# Designing a minibinder against a BFN domain-containing protein

The target is a BFN domain-containing protein from Corynebacterium.

Target sequence: MQSLNLLGVYPVGPEHFLCALLHAPEQDLYLPVWLSPFSGGKLAALIDDVGPLNPSIYETYLETLKDLGTQVQALRIASYYQGVFRAEVLLSTGSKVDTSMSDALLLAWTGDISLQVDPQVLRQAGIRISPADAKGLFDLDLPDNSSGAEAESVSASGDPEADRDFERLMKSLGADDLFAPDGDDEERPSQ

Starting binder: LPGMTAAELKAKAREYAAKYLELKEAIENGESDDYEEFLELEEMVIRYYNDDFIVAFREKEAQQ

Co-folded model of the target and the binder:
């Protein structure tokens, strides 16, 4: 199993859909996990420390396990297949319980619990992100001593046409009524 | 269907996102109550965006 860090939740996609960005620091690979508006919004609020007046189900789940003499040892991303991530809860008893990707992230953050990924999932779905793309899509300042500070992110791509094509692709993933994406058959052109 | 190109994934993601937004508006306006289709469209949007994002980044990396 490889360690993961949840870096944040970012509005990169279609209106109200959010991208949870995970980082495997030892491999320097990223996992982009798309979330529904409901799950993504809940995770974003949790990260921003916007607490509810009442305990969440995730707090209650963890408190209940602790009261019964067990705990969640890790949340694991166990598989990826054609756009579907699958996760599991590893209990201190050695038992495994299947859960959704969004619930795994919410549990991990709520309890400050180890988030892990199967190496095969990193091979199938792991991506590298350039400092320019990290800054442009996620507002992340990745270390890049060769290019200096990412204050040059606008000019630091080295290949402006490839970066423009990539940005157009990413905008088309988040397209709404305001943009007409180039070269596609989308049913909702900008009107 | 296995081995879709980035362009094909992009087209599918946009198709499902457009249908999702249209149905969302219809539900919010009281013109539809098809919540099961709405949840299915939501899941399809997520699935295709996961794949499209991964394929697009990997194609960009391969051109470096």
């Amino acid at each position: 199993m490889q360690s993961l860090n949840l870096l944040g939740v970012y509005p990169v996609g279609p209106e109200h859909f959010l991208c949870a960005l995970l980082h495997a620091p030892e491999q320097d690979l990223y996992l982009p996990v798309w979330l529904s508006p409901f799950s993504g919004g809940k995770l974003a609020a949790l990260i921003d420390d916007v607490g509810p007046l009442n305990p969440s189900i995730y707090e209650t789940y963890l408190e209940t396990l602790k009261d019964l003499g067990t705990q969640v040892q890790a949340l694991r991303i166990a598989s990826y297949y054609q756009g579907v991530f699958r996760a599991e809860v590893l209990l201190s008893t050695g038992s495994k319980v299947d859960t959704s990707m969004s619930d795994a992230l919410l549990l991990a953050w709520t309890g400050d619990i180890s988030l892990q990924v199967d190496p095969q999932v990193l091979r199938q779905a792991g991506i590298r992100i350039s400092p320019a793309d990290a800054k442009g899509l996620f507002d992340l300042d990745l270390p890049d001593n060769s290019s200096g500070a990412e204050a040059e992110s606008v000019s630091a791509s080295g290949d402006p046409e490839a970066d423009r094509d990539f940005e157009r692709l990413m905008k088309s993933l988040g397209a709404d009524d305001l943009f007409a994406p180039d070269g596609d058959d989308e049913e909702r052109p900008s009107q | 269907l296995p081995g879709m190109t980035a362009a094909e994934l992009k087209a599918k993601a946009r198709e499902y996102a457009a249908k999702y937004l249209e149905l969302k508006e219809a539900i919010e306006n009281g013109e539809s109550d098809d919540y099961e289709e709405f949840l299915e469209l939501e899941e399809m949007v997520i699935r295709y965006y996961n794949d499209d994002f991964i394929v697009a980044f990997r194609e960009k990396e391969a051109q470096q």

All structures and outcomes here are computed predictions, and none has been confirmed by experiment.

## The binder's second helix and the target's nonpolar surface

The starting binder is the first parent, the design a mutant must beat, and it receives A18F, E42M, V45P and F57W. A18 has no lasting contact, E42 and V45 touch target F17, and F57 lies against target I127, L137 and F166. Predicted binding is much weaker. No reliable complex emerges, plausibly because proline disrupts the binder's second helix.

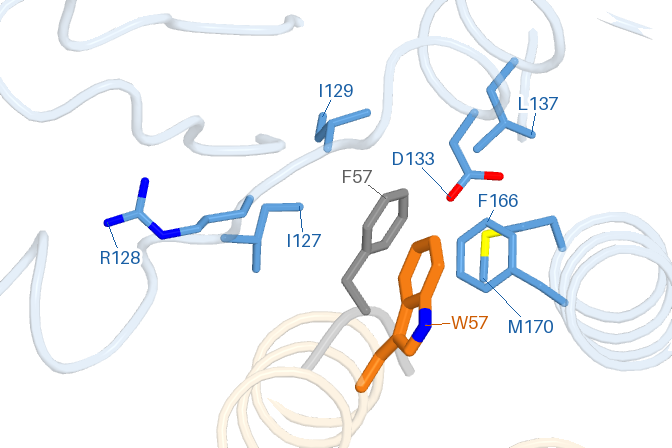
F57W overlaid on the parent's pose near target I127, L137 and F166, with the old side chain gray, the new one orange and target residues blue. Dashes in these pictures mark polar contacts in a single prediction; the discussion ignores those that don't recur across predictions.

Next come F57M, R58K and E61N. Beside F57 and its nonpolar patch, R58 hydrogen-bonds to the backbone of target R123, Q124 and G126, and E61 forms a salt bridge with target R128. Predicted binding is essentially unchanged, and the parent stays. In a shifted pose, M57 touches target I127, K58 bonds to the R123 and Q124 backbone, and N61 to that of R128. Neither the ring nor the salt bridge appears essential.

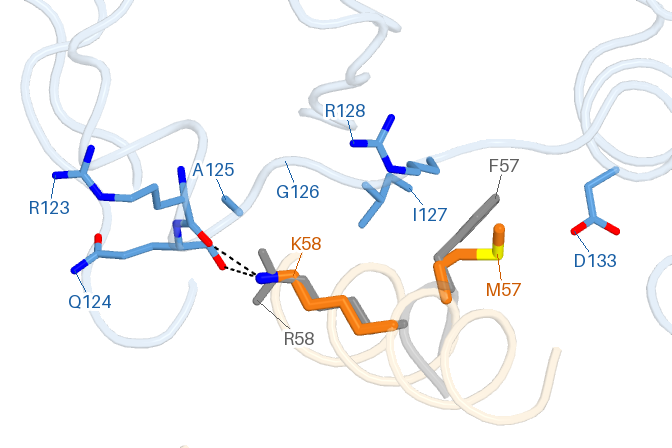
F57M and R58K near target R123, Q124 and I127, with the parent overlaid on the new pose.

Another mutant combines A18S, away from the contacts, with R47E and F53R. R47 hydrogen-bonds to target Q82, while F53 nestles among target V12, P32, W34, F138 and M170. This is a far poorer predicted binder, with no dependable pose. The cost of burying a charge in nonpolar surroundings is a likely cause, though the charge reversal at 47 may contribute.

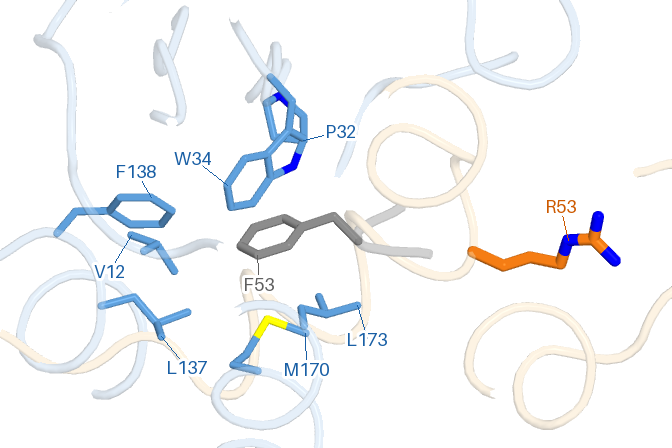
F53R on the parent's pose, among target P32, W34 and F138.

F53Y, I54V and E61D alter the ring beside target W34, the isoleucine against target P32, Y80, A125 and I127, and the partner of target R128. Predicted binding is sharply reduced, and the binder cannot be placed with confidence. A closely fitted nonpolar site may tolerate neither an added hydroxyl nor a missing methyl group, but these effects are not separated here.

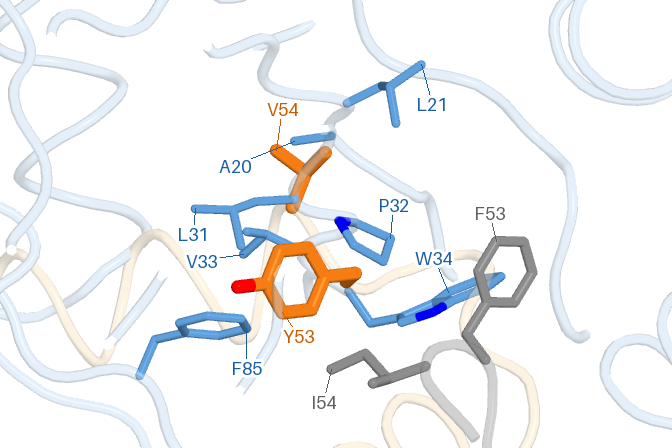
F53Y and I54V on the parent's pose, near target P32, W34 and F85.

## Around target W34 and the Q82 loop

E42D, Y49F, D51F and R58A come together. E42 touches target F17 and S36, and Y49 meets target P14, W34 and L173. D51 hydrogen-bonds to target Y80 and the G83 backbone, and R58 to the target backbone around Q124. The mutant greatly underperforms in silico. It yields no trustworthy pose, perhaps because phenylalanine and alanine cannot supply the side-chain hydrogen bonds of D51 and R58.

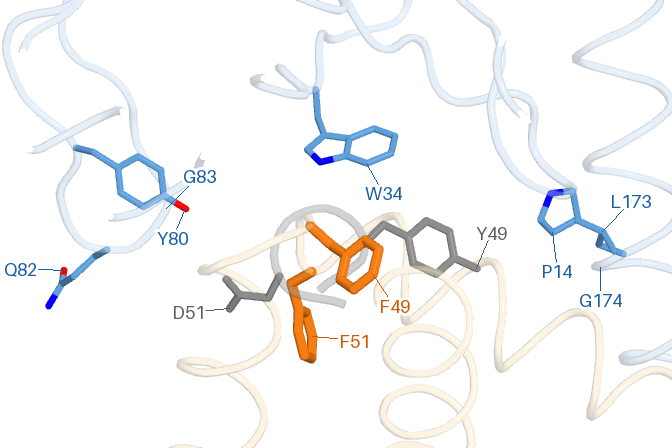
Y49F and D51F beside target P14, W34, Y80 and Q82.

A18H, Y49V and R58K change a noncontacting alanine, the tyrosine against target P14, W34 and L173, and the backbone-binding arginine. Predicted binding holds about level, so the parent is kept. The pose shifts, with V49 touching only target W34 and K58 bonding to the backbone of target R123 and G126. An aromatic ring at 49 therefore seems dispensable.

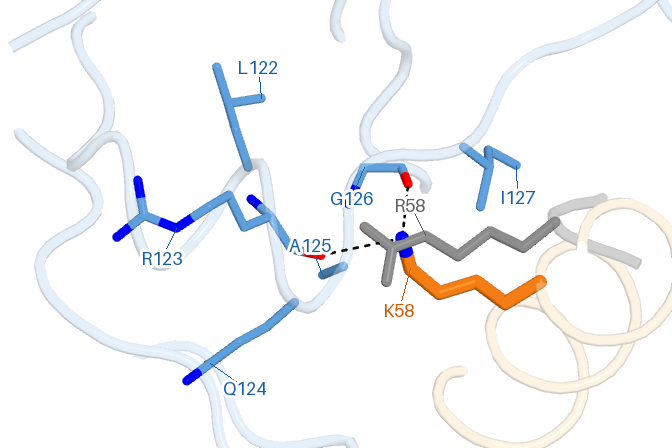
R58K beside target R123, A125 and G126.

The next replacements are E42D, N50Q and A56P. E42 rests on target F17 and A56 on target L169, while N50 hydrogen-bonds to the backbone of target W34 and G83. The combination is expected to hurt severely, and no convincing complex forms. Glutamine may be too long for those backbone bonds, and proline may distort the helix.

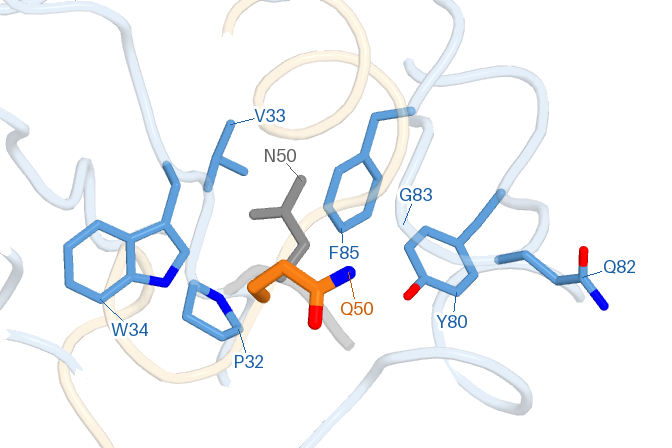
N50Q on the parent's pose, near target W34, G83 and F85.

## The patch around target F17

K24S, I46Y and I54M follow. K24 grazes target H16, I46 fits against target F17, W34, L35 and S36, and I54 contacts target P32 and Y80. Predicted binding is far weaker, leaving the pose uncertain. Tyrosine may crowd the site at 46, while methionine may fit less snugly than a branched isoleucine.

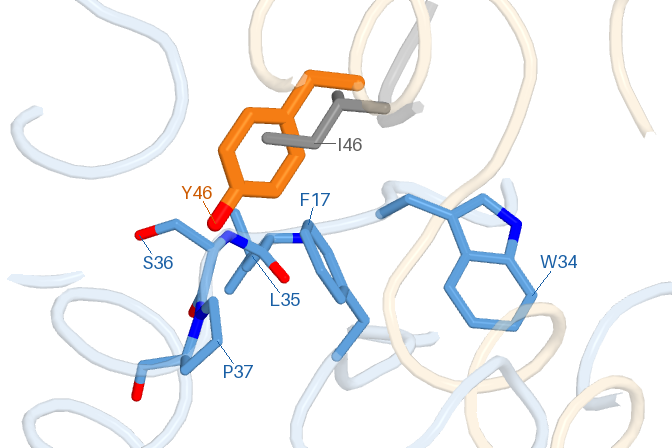
I46Y on the parent's pose, against target F17, W34 and S36.

K24L, E42D, I46V and E61N replace the lysine near target H16, the glutamate and isoleucine on target F17, and the partner of target R128. The result is a much poorer predicted binder. In the shifted complex, L24 has no stable contact, D42 only brushes the target, V46 loses target S36, and N61 bonds to the target R128 backbone. Since E61N is tolerated in an earlier mutant, shortening residues 42 and 46 is a likelier cause.

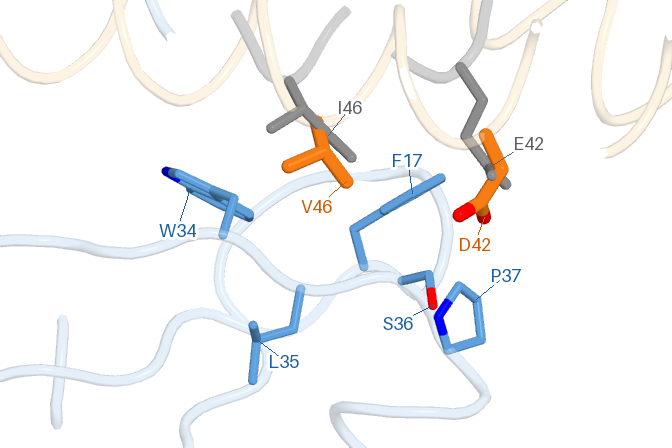
I46V and E42D beside target F17, L35 and S36.

With K24S, E42T, I46Y and F53L, the affected contacts are a glancing one with target H16, those of E42 and I46 with target F17, and those of F53 around target W34. Predicted binding is greatly reduced. No pose is well defined, but too much bulk at 46 and a lost aromatic face at 53 are reasonable suspects.

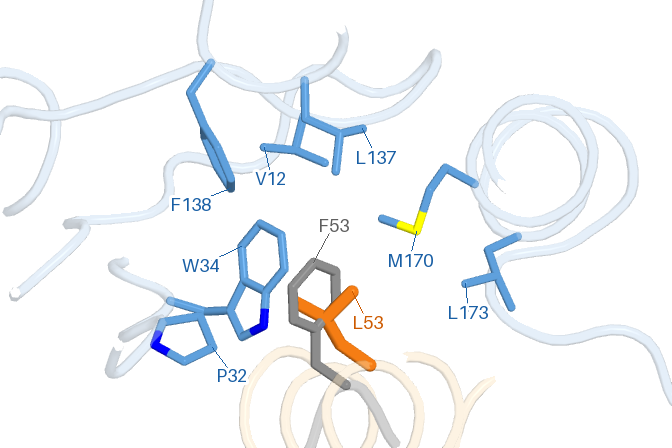
F53L among target V12, P32, W34 and F138.

E42K, I46A, I54P and F57H span the second helix, from E42 and I46 on target F17 to I54 and F57 on target I127. In silico, this mutant underperforms by a wide margin and finds no clear placement. It probably sacrifices too much nonpolar surface, with proline also straining the helix.

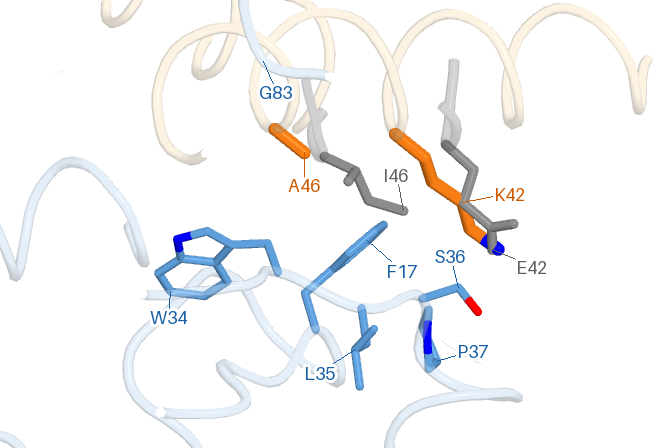
I46A and E42K on the parent's pose, near target F17, W34 and S36.

## Both sides of target W34

Consider E42N, R47Q, Y49L and N50I. The original residues touch target F17, Q82, P14 and W34, respectively. Predicted binding is much weaker, and the complex is unresolved. Isoleucine cannot reproduce the bonds from N50 to the target backbone, which may matter more than losing the ring at 49.

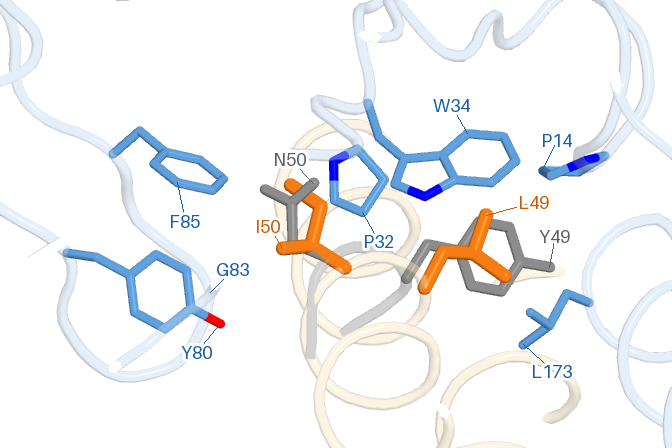
N50I and Y49L on the parent's pose, near target P14, W34 and G83.

L21V, I46K and Y49F change a leucine without persistent contacts and the isoleucine and tyrosine adjoining target W34. Together they are expected to hurt badly. There is no credible pose to inspect, but lysine's charge seems ill suited to the surface formed by target F17, W34 and L35.

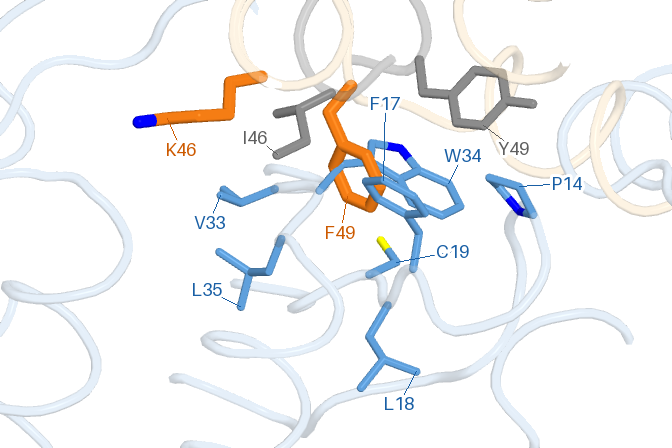
I46K and Y49F on the parent's pose, beside target P14, F17 and W34.

In K24A, I46R, Y49W and F53W, the first position skims target H16 and the others all contact target W34. Predicted binding is steeply reduced, with no settled arrangement of the partners. Charge at 46 and crowding by the larger rings could each contribute.

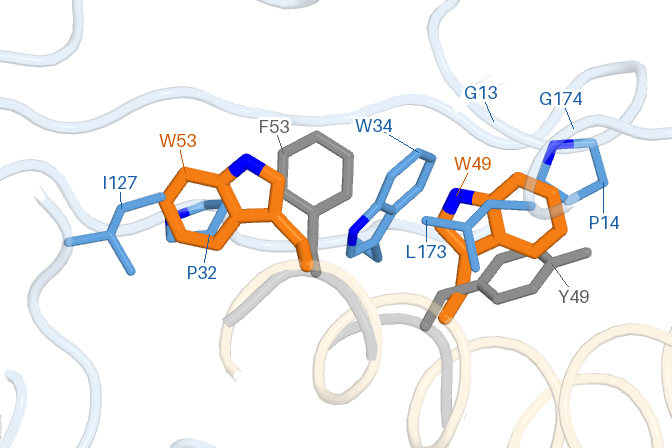
F53W and Y49W on the parent's pose, around target P14, P32 and W34.

## Near target L173 and the I127 loop

E42Q, D52Y and R58K are introduced together. E42 touches target F17 and S36, D52 only just reaches target L169 and L173, and R58 bonds to the target backbone. This mutant strongly outperforms in silico and becomes the parent.

Q42 keeps the same neighbours, Y52 lies against target L169, M170 and L173, and K58 retains the bond to target G126. As the pose shifts, binder K24 gains a salt bridge with target E15. Exchanging a charge for a ring beside nonpolar residues is an attractive explanation, especially as earlier mutants containing R58K show no gain, but D52Y is not tested alone.

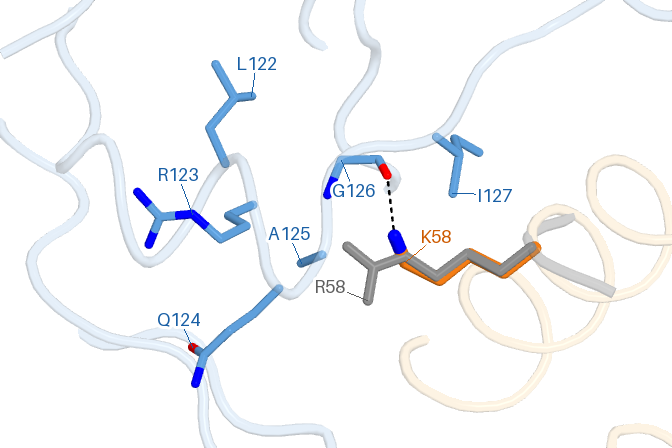
R58K near target R123, Q124 and G126.

The new parent receives A17M, I54Y and E61W. A17 has no regular partner, I54 sits against target P32, Y80, A125 and I127, and E61 pairs with target R128. Predicted binding is far weaker. M17 reaches target P14, F17 and L178, and Y54 bonds to the target P32 backbone, but W61 leaves the interface and binder K60 loses its salt bridge with target D133. The bulkier Y54 may displace the helix, at a cost that the new contacts do not repay.

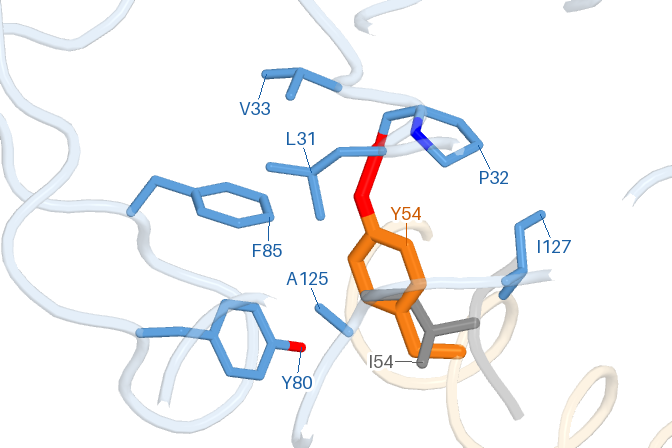
I54Y among target L31, P32, Y80 and F85.

L1N, L21N, F38L and F57M are made on the same parent. Here L1 touches target Q82, L21 meets target E15 and F179, F38 has no sustained contact, and F57 covers the patch around target I127. Predicted binding is improved, and this mutant becomes the parent.

N1 and N21 only graze the target, L38 stays clear, and M57 keeps just target I127. The pose adjusts, bringing binder V45, Y49 and D51 against target P14, G13 and G83, respectively, while other contacts, including the K24 salt bridge, disappear. The helix may sit better, but the contacts do not clearly explain the gain.

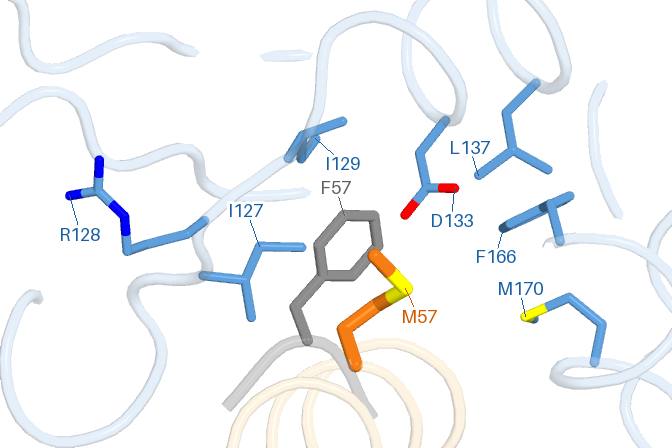
F57M near target I127, L137 and F166.

V45I, R47H and I54F are then applied. V45 contacts target P14 and F17, R47 bonds to the target Q82 backbone, and I54 lies among target P32, Y80, F85, A125 and I127. The mutant is a far poorer predicted binder, so the parent stands. Its placement is unreliable; phenylalanine may overfill the site at 54, and histidine may lack arginine's reach.

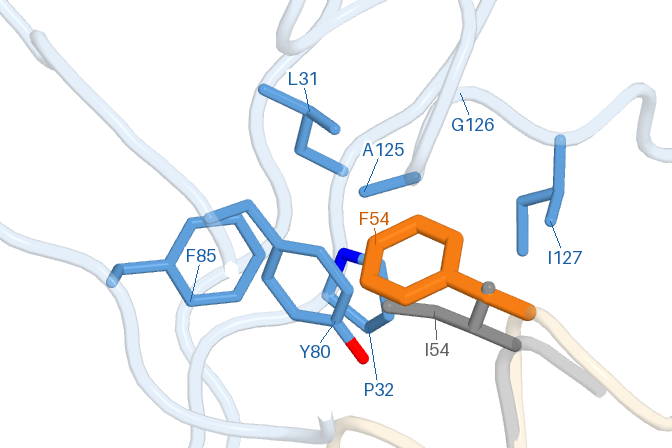
I54F on the parent's pose, among target P32, Y80, F85 and I127.

## What the target asks of a binder

The best design carries E42Q, D52Y and R58K together with L1N, L21N, F38L and F57M. Its predicted binding is much stronger than that of the starting binder, and its interface is modelled with confidence.

Final binder: NPGMTAAELKAKAREYAAKYNELKEAIENGESDDYEELLELQEMVIRYYNDYFIVAMKEKEAQQ

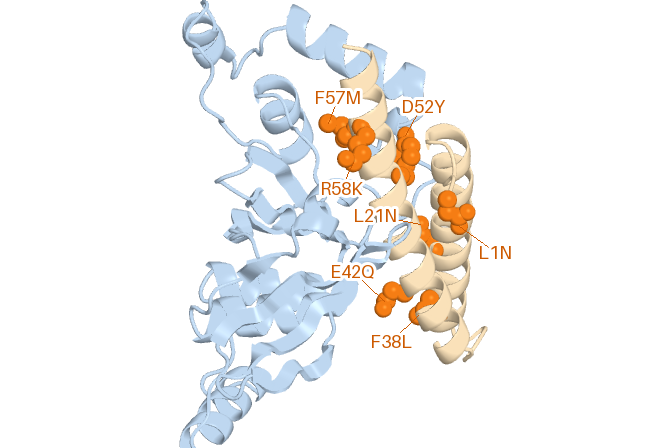
The final complex, with the target pale blue, the binder pale orange and side chains that differ from the start as orange spheres.

The predictions favor an unbroken helix that presents closely fitted nonpolar side chains: I46 against target F17 and W34, F53 against target P32 and W34, and I54 between target Y80 and I127. Alongside them, they favor polar residues with the reach to bond to the target backbone or to target Y80, as R47, N50 and D51 do. Every mutant altering one of these six binder positions fares much worse, although each also carries other replacements.

Around this core, the favored combination has a neutral glutamine at binder position 42 and a tyrosine at 52, which ends up against target L178. There appears to be room for valine at 49, methionine at 57, lysine at 58 and asparagine at 61. The predictions argue against proline within the helix, aspartate at 42, charge at 46 or 53, larger rings or shorter side chains in the nonpolar core, and giving up the central hydrogen bonds.